# Shaping a nanobody to the helix and sheet edge of a DUF1330 protein

The target, a DUF1330 domain-containing protein from Betaproteobacteria, presents a chemically mixed site. A helix displays small and nonpolar side chains among glutamates, while the neighbouring strands and loops carry a phenylalanine and a cluster of arginines. A binder must cover the nonpolar surface while accommodating charges of both signs.

Target sequence: MSAYLVALITVTNQEKFLEYATLSAATAERYGAKFVIRGRDIEVVEGEMPHSRVVILEFKDKNMAKVFFDSPEYAQAKEVRREACDFHAFIVEGVETVRFS

Starting nanobody: QVQLVESVGGLVQPGDSLRLSCAASGPNFDVYGMAWFRQVPGKEREFVSHITYDGRTYYADSVEGRFTISRDSAKRTVYLQMNTLAPEDTAAYYCAAGPVDDPYVTDPKYYLSWGQGTLVTVSS

This is the structural model for those sequences.
Amino acid sequence: MSAYLVALITVTNQEKFLEYATLSAATAERYGAKFVIRGRDIEVVEGEMPHSRVVILEFKDKNMAKVFFDSPEYAQAKEVRREACDFHAFIVEGVETVRFS
Amino acid sequence: QVQLVESVGGLVQPGDSLRLSCAASGPNFDVYGMAWFRQVPGKEREFVSHITYDGRTYYADSVEGRFTISRDSAKRTVYLQMNTLAPEDTAAYYCAAGPVDDPYVTDPKYYLSWGQGTLVTVSS
Repeated sequence: MSAYLVALITVTNQEKFLEYATLSAATAERYGAKFVIRGRDIEVVEGEMPHSRVVILEFKDKNMAKVFFDSPEYAQAKEVRREACDFHAFIVEGVETVRFS
Repeated sequence: QVQLVESVGGLVQPGDSLRLSCAASGPNFDVYGMAWFRQVPGKEREFVSHITYDGRTYYADSVEGRFTISRDSAKRTVYLQMNTLAPEDTAAYYCAAGPVDDPYVTDPKYYLSWGQGTLVTVSS
């Protein structure tokens, strides 16, 4: 069952954020993640959305999302991230749509 | 990993046109910006052109008006149409991909993947 790493990001240093984004994208490629959303064009339809970016990565399963997030490659990206943005993330499982068709 | 493969370049005369293509593999083509850089031996890679994931284009001053970058999501391919070629355009041309956008599109360090390069020679 696919799993999704959802990140809610407020960029505080654009140059460092691009360094982070480059490292994290390279790590995502290494661990077989697919970007489902990598958006900056957020249209708020109700309420407040204080974050400037939403990223959703799709993984084969929840274990692979955890392996990615805890990887030594991502640890390098985390060091750059400390000065780049406010970062909030969580992992959720998707639904199995095949069973309903 | 995203992998990039450029088309074969060529030897052309001044004033000629040439079209380069760069085929991308992997699932994340549609979220990356794509670029062309070029390099003459002994010099740093020079920015040529960039196209964002949503189609906005950027050009180095030296090629603006002569070169056109485009992308085709169905074919997962980026193109560089080079018109009015001159001897100073002689270089190895590299396709690049990354999560980069303006104003940082000219900096090679923000590109995570690169093609092997293809030689374009404009005779003098």

Numbering runs sequentially along each chain, without an antibody scheme. All structures and binding changes here are computational predictions, unconfirmed by measurement.

Each round mutates the baseline, the best design so far. Mutated residues always belong to the nanobody, whose binding loops are CDR1, CDR2 and CDR3.

## Round 1: Asp54 to Thr, Tyr110 to Leu

Asp54 in CDR2 sits near a like charge, the target's Asp41, and Tyr110 in CDR3 rests against the target's Leu18 and Glu19. The change is predicted to hurt binding badly, and the model cannot place the variant reliably. Removing a repulsion ought to help, so the lost aromatic ring is the likelier cause, though the mutations are not tested separately.

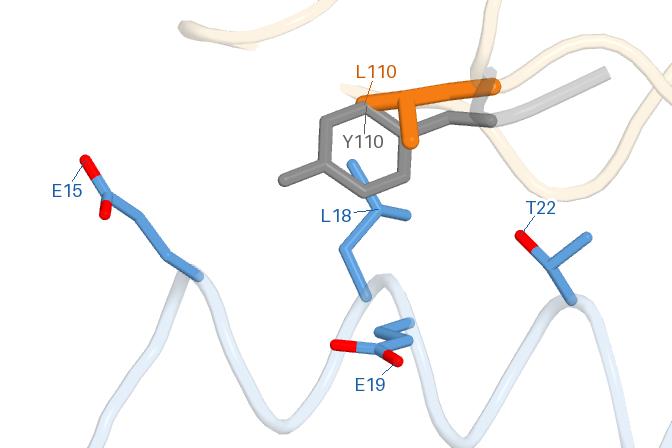
Tyr110 to Leu beside target Glu15, Leu18, Glu19 and Thr22, with the old side chain gray, the new one orange and target residues blue. These views use one predicted model apiece and draw its polar contacts as dashes; the discussion ignores those that don't recur across predictions.

## Round 2: Asp101 to Glu, Tyr111 to Phe

In CDR3, Asp101 forms a salt bridge with the target's Arg40, while Tyr111 has no lasting contact with the target. This variant is predicted to be a stronger binder and becomes the baseline.

Glu101 pairs with the target's Arg38 and Arg53, and Phe111 still makes no regular contact. Glutamate's extra methylene plausibly carries the charge further into the arginine cluster, although neither mutation is isolated. Elsewhere, binder Val105, Tyr110 and Leu112 gain contacts along the helix, while Pro27 and Asn28 in CDR1 lose some of theirs.

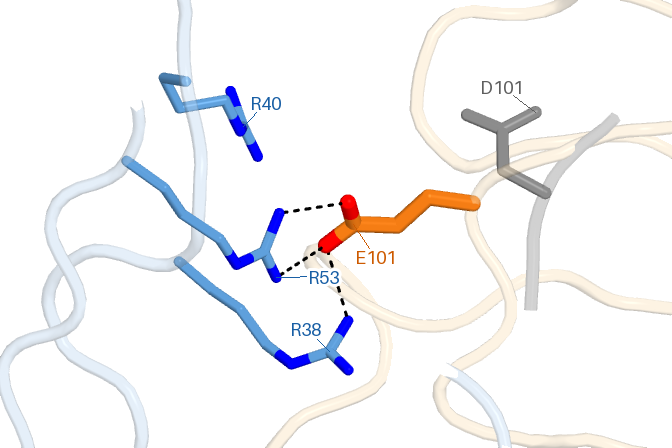
Asp101 to Glu with target Arg38, Arg40 and Arg53.

## Round 3: Asn28 to Asp, Val31 to Ala

In CDR1, Asn28 lies against the target's Phe35 and hydrogen-bonds to its backbone, and Val31 touches Phe35 and Arg38. The mutations leave the predicted hold on the target much looser, with no trustworthy arrangement of the complex. Aspartate lacks asparagine's hydrogen-bond donor and brings negative charge near the target's Glu29, while alanine covers less surface. Either could be responsible.

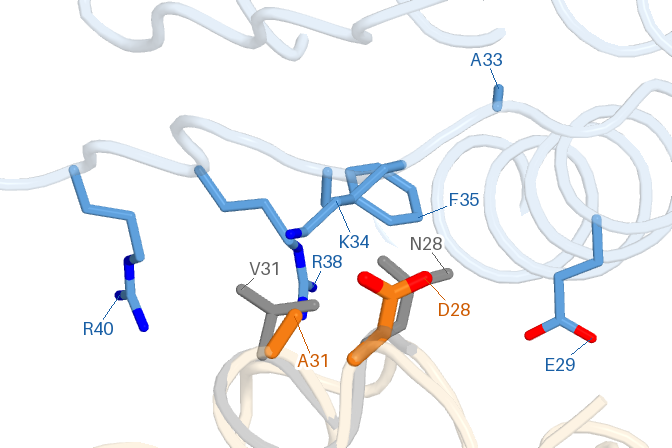
Asn28 to Asp and Val31 to Ala near target Glu29, Phe35 and Arg38.

## Round 4: Asn28 to Ile, Pro99 to Phe

Asn28 holds the strand at the target's Phe35. Pro99 in CDR3 sits against the target's Ala25 and accepts a backbone hydrogen bond from Arg38. Computationally, the pair is likely a major setback, and no dependable binding mode emerges. Isoleucine has no side-chain hydrogen bonds to offer, and phenylalanine may be too bulky for proline's niche.

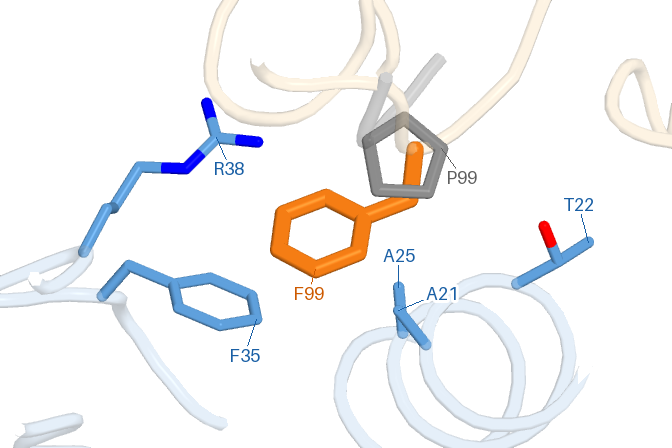
Pro99 to Phe among target Ala21, Thr22, Ala25, Phe35 and Arg38.

## Round 5: Tyr32 to Ile, Leu112 to Gln

Tyr32 in CDR1 leans on the target's Glu29 and hydrogen-bonds to it, and Leu112 in CDR3 covers the target's Ala25 and Ala26. The change is expected to hurt binding severely, leaving the nanobody's position uncertain. Both mutations plausibly contribute: one removes a partner for a carboxylate, and the other sets a polar amide against methyl groups.

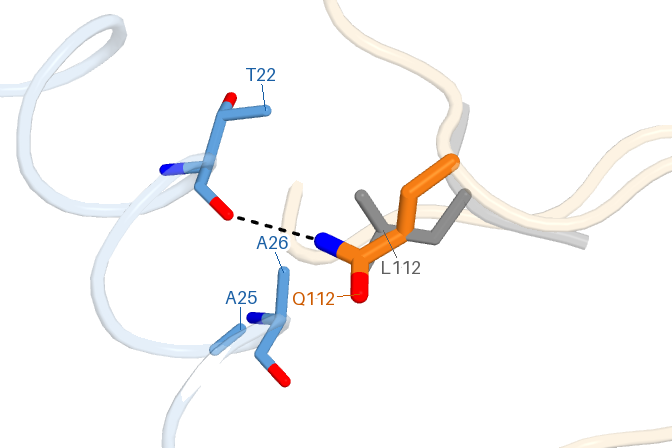
Leu112 to Gln beside target Thr22, Ala25 and Ala26.

## Round 6: Tyr53 to Phe, Tyr110 to Arg

Tyr53 in CDR2 lies against the target's Arg40, and Tyr110 now spans the target's Leu18 and Thr22. The variant is modelled as a far weaker binder, without a convincing placement. Arginine might seem suited to the helix's glutamates, but a flexible, charged chain probably covers Leu18 less well than a ring. The lost hydroxyl at binder position 53 could also matter.

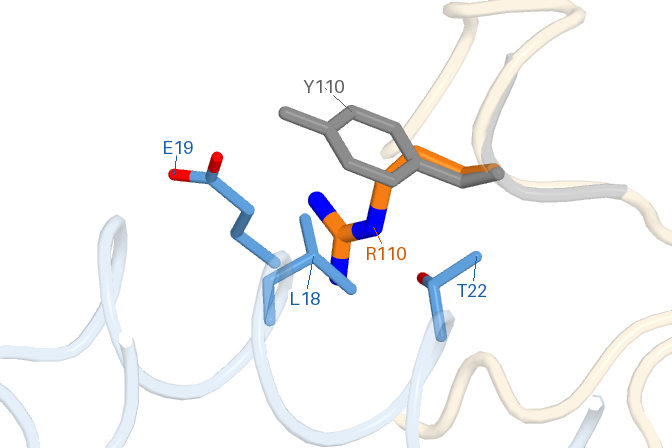
Tyr110 to Arg, laid onto the earlier design's pose, with target Leu18, Glu19 and Thr22.

## Round 7: Tyr32 to Phe, Tyr110 to Ile

These tyrosines meet opposite ends of the target's helix, Tyr32 at Glu29 and Tyr110 at Leu18 and Thr22. Replacing them leaves the computed grip far looser, and the complex is no longer well defined. Phenylalanine lacks the hydroxyl that presumably bonds to Glu29. Isoleucine, like leucine earlier, is nonpolar but has no flat face to lay on the helix.

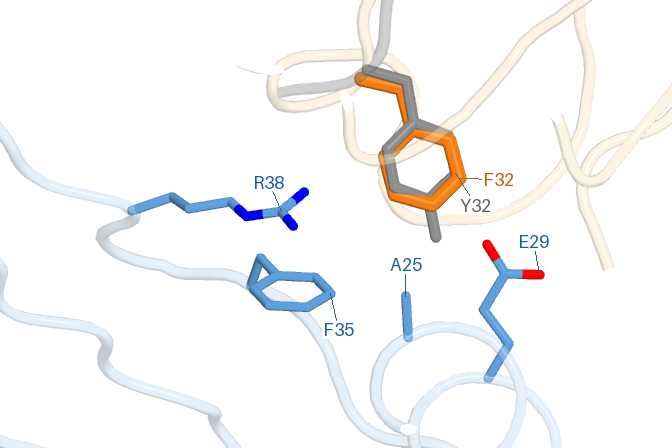
Tyr32 to Phe with target Ala25, Glu29, Phe35 and Arg38.

## Round 8: Glu101 to Asp, Tyr110 to Trp

Glu101 bridges the target's Arg38 and Arg53, while Tyr110 covers Leu18 and Thr22 of the target's helix. By prediction, this pair is a large setback.

Asp101 keeps the bridge to Arg53 but loses Arg38, and Trp110 touches Leu18 and Glu19 instead of Leu18 and Thr22. Binder Tyr53 also leaves the target's Arg40, which now has binder Arg56, a like charge, nearby. This fits the idea that reach matters at position 101, although the larger ring may share the blame.

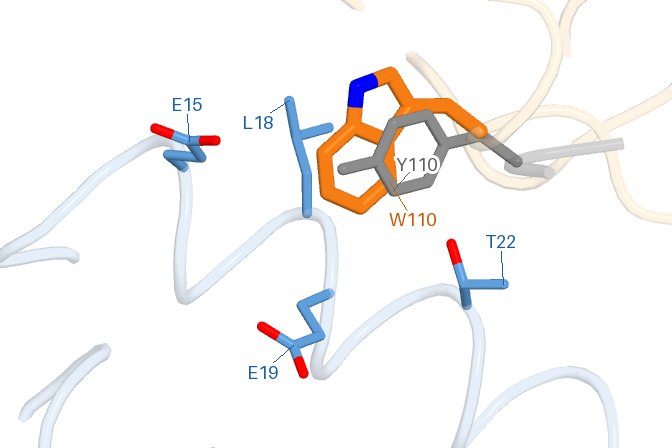
Tyr110 to Trp beside target Glu15, Leu18, Glu19 and Thr22.

## Round 9: Asn28 to Leu, Asp30 to Gln

Asn28 bonds to the backbone of the target's Phe35, and Asp30, also in CDR1, makes a backbone hydrogen bond with the target's Arg40. The change is predicted to damage binding heavily, and no reliable complex results. Leucine approximates asparagine's shape without its polarity, again suggesting that the amide matters. Glutamine also removes a negative charge near the arginines.

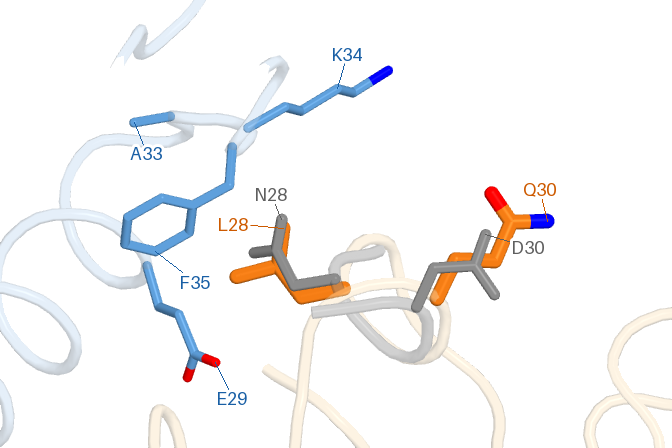
Asn28 to Leu and Asp30 to Gln with target Glu29, Ala33, Lys34 and Phe35.

## Round 10: Tyr32 to Ile, Pro99 to Leu

Tyr32 engages the target's Glu29, and Pro99 sits between the target's Ala25 and Arg38. This variant is expected to bind much more weakly, and the model settles on no clear orientation. Besides the lost tyrosine hydrogen bond, giving up proline's ring may loosen the backbone that meets Arg38.

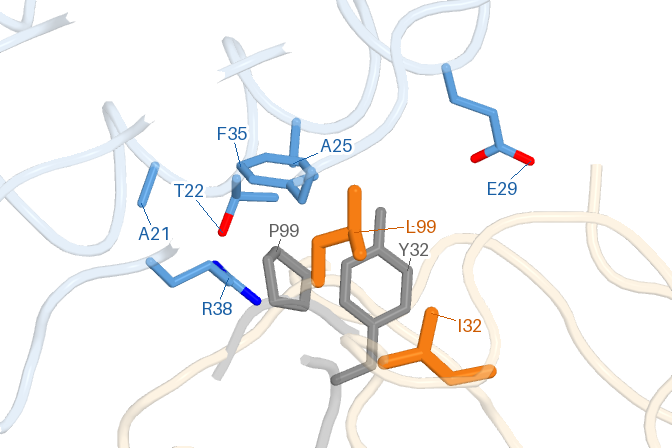
Pro99 to Leu and Tyr32 to Ile near target Ala25, Glu29, Phe35 and Arg38.

## Round 11: Tyr32 to Phe, Glu101 to Gly

Both original residues serve charges on the target: Tyr32 bonds to Glu29, and Glu101 to Arg38 and Arg53. The mutations leave the modelled hold far looser, with the docking in doubt. Stripping partners from charged groups is probably costly, because those groups still shed water on binding and get little in return.

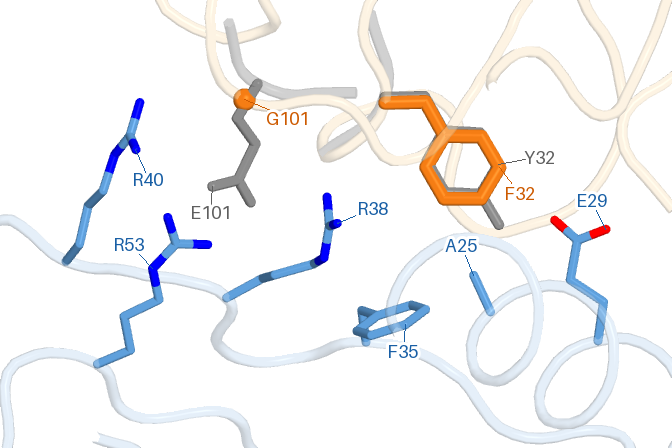
Tyr32 to Phe and Glu101 to Gly with target Glu29, Arg38, Arg40 and Arg53.

## Round 12: Glu101 to Trp, Val105 to Leu

Glu101 pairs with the target's arginines, and Val105 in CDR3 touches the target's Leu18. The computed result is a serious setback, with no credible fit to the target. Tryptophan can stack against arginine but cannot balance its charge, which may explain the loss. Leucine's effect cannot be separated out.

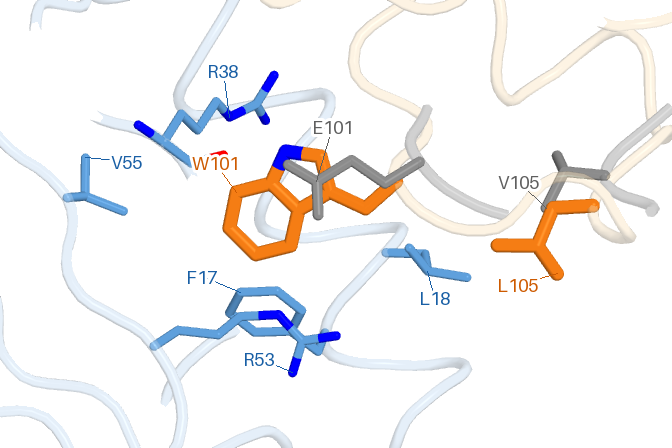
Glu101 to Trp and Val105 to Leu near target Leu18, Arg38 and Arg53.

## Round 13: Tyr53 to Ile, Tyr110 to Phe

Tyr53 rests on the target's Arg40, and Tyr110 on the target's Leu18 and Thr22. The change is predicted to be roughly neutral for binding, so the baseline stays.

Ile53 makes no persistent contact, while Phe110 lies against Leu18 and Glu19. Binder Asn28 regains hydrogen bonds to the target's Glu29 and Ala33 backbone, and binder Arg56 approaches the target's Arg40. Unless the effects offset each other, a six-membered ring seems sufficient at position 110, and the Tyr53 contact dispensable.

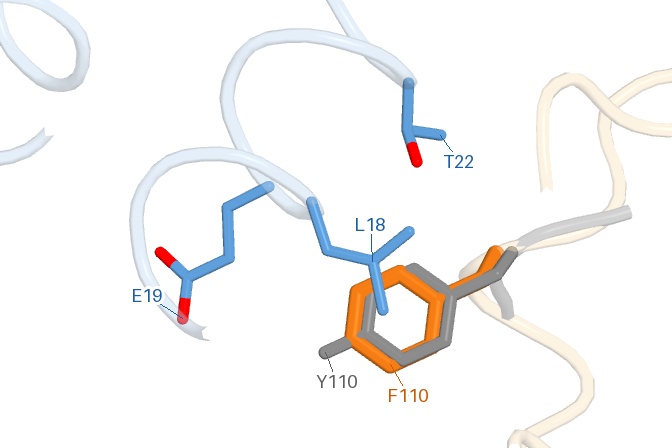
Tyr110 to Phe beside target Leu18, Glu19 and Thr22.

## Round 14: Asn28 to Arg, Leu112 to Gln

Asn28 fits against the target's Phe35, and Leu112 against the target's Ala25 and Ala26. The variant is computed to be a much weaker binder and cannot be positioned with any certainty. Arginine can donate hydrogen bonds but may be too long for this spot, and glutamine again puts polarity on the alanines.

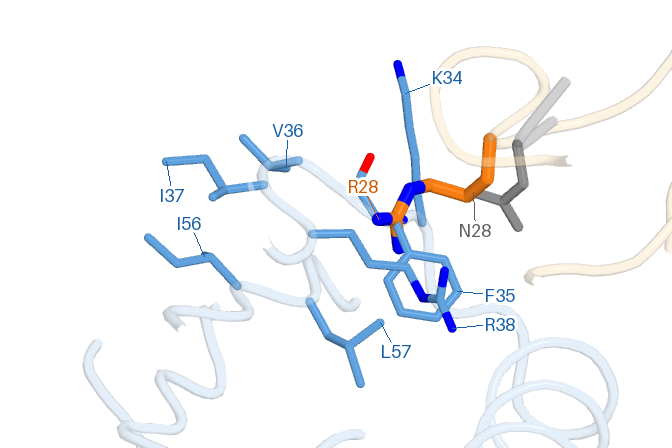
Asn28 to Arg, laid onto the earlier design's pose, with target Lys34, Phe35, Val36 and Arg38.

## Round 15: Val105 to Thr, Leu112 to Ile

Val105 contacts the target's Leu18, and Leu112 covers the target's Ala25 and Ala26. The mutations leave the predicted hold tighter, and this variant becomes the baseline.

Thr105 only grazes Leu18, whereas Ile112 keeps both alanines and adds Thr22, which binder Tyr110 gives up. In CDR1, Pro27 returns to the target's Lys34, and Asn28 recovers its bonds to Glu29 and the Ala33 backbone. Isoleucine's branching may suit the shallow helix surface better, but the gain belongs to the pair.

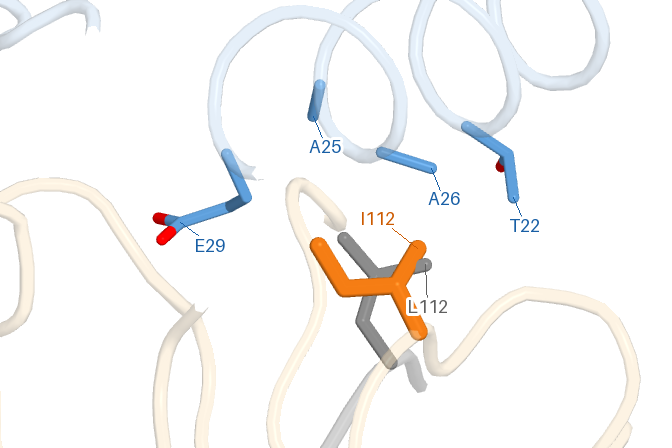
Leu112 to Ile with target Thr22, Ala25, Ala26 and Glu29.

## Round 16: Pro99 to Leu, Glu101 to Val

In this baseline, Pro99 nestles against the target's Ala21, Thr22 and Ala25 and bonds to Arg38, while Glu101 bridges Arg38, Arg40 and Arg53. The model marks the pair as a steep setback and finds no secure placement. Valine cannot make salt bridges, and leucine probably disturbs the close fit against the helix.

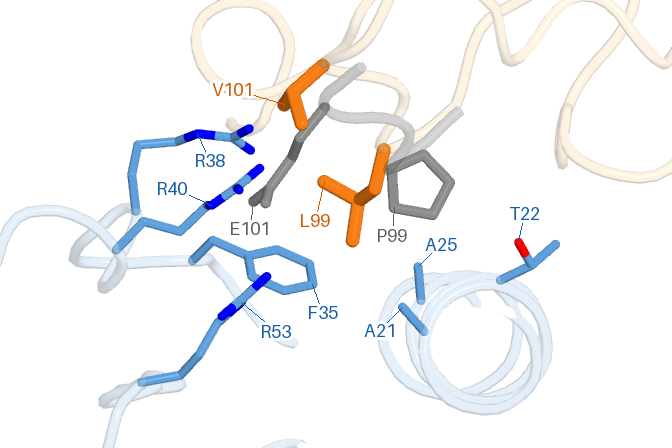
Pro99 to Leu and Glu101 to Val near target Ala21, Ala25, Arg38, Arg40 and Arg53.

## Round 17: Tyr53 to Lys, Val100 to Thr

Tyr53 now hydrogen-bonds to the target's Arg40 as well as lying against it, and Val100 in CDR3 just brushes the target's Leu18. The change is expected to hurt binding greatly, with the bound geometry unresolved. Since isoleucine appeared tolerable at binder position 53, lysine's positive charge beside Arg40 is the natural suspect, though threonine may contribute.

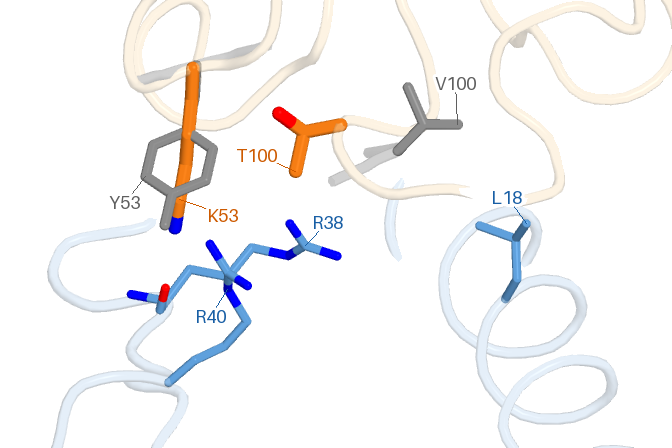
Tyr53 to Lys and Val100 to Thr, laid onto the earlier design's pose, with target Leu18, Arg38 and Arg40.

## Round 18: Asp107 to Ser, Ile112 to Val

Asp107 in CDR3 has no consistent target contact, while Ile112 spans the target's Thr22, Ala25 and Ala26. The variant is predicted to be a far weaker binder.

Ser107 likewise stays clear of the target. Val112 keeps Thr22 and Ala26 but loses Ala25, and binder Thr105 moves onto the target's Leu18. The shorter side chain may leave a gap, but these contacts hardly explain so large a drop; Asp107 might also support the loop's shape.

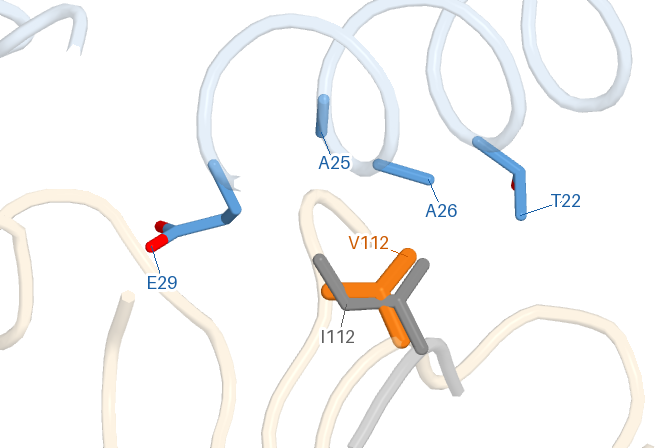
Ile112 to Val with target Thr22, Ala25, Ala26 and Glu29.

## What this target wants from a binder

The best design comes from round 15 and carries Asp101 to Glu, Val105 to Thr, Tyr111 to Phe and Leu112 to Ile. Its interface is modelled with confidence, and its predicted binding is far better than at the start.

Final nanobody: QVQLVESVGGLVQPGDSLRLSCAASGPNFDVYGMAWFRQVPGKEREFVSHITYDGRTYYADSVEGRFTISRDSAKRTVYLQMNTLAPEDTAAYYCAAGPVEDPYTTDPKYFISWGQGTLVTVSS

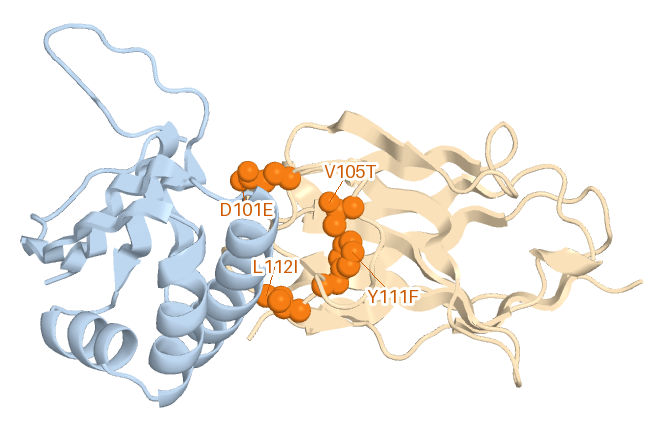
The final complex, with the target pale blue, the binder pale orange and side chains that differ from the start as orange spheres.

Because mutations come in pairs, each preference is an inference. At the target's Arg38, Arg40 and Arg53, the predictions favor a long acidic side chain, Glu101. Along the target's helix they favor compact Pro99 at Ala21, Thr22 and Ala25, isoleucine at binder position 112 over Thr22, Ala25 and Ala26, and tyrosine or phenylalanine at binder position 110 over Leu18 and Glu19. In CDR1 they favor keeping Tyr32 and Asn28 as hydrogen-bond partners for the target's Glu29 and the backbone of Ala33 and Phe35, with Val31 covering Phe35.

The predictions argue against shortening or neutralizing Glu101, enlarging Pro99, and putting a polar or shorter residue at 112. They also disfavor nonaromatic or oversized residues at 110, losing the Asn28 amide or Tyr32 hydroxyl, and adding positive charge beside the target's Arg40.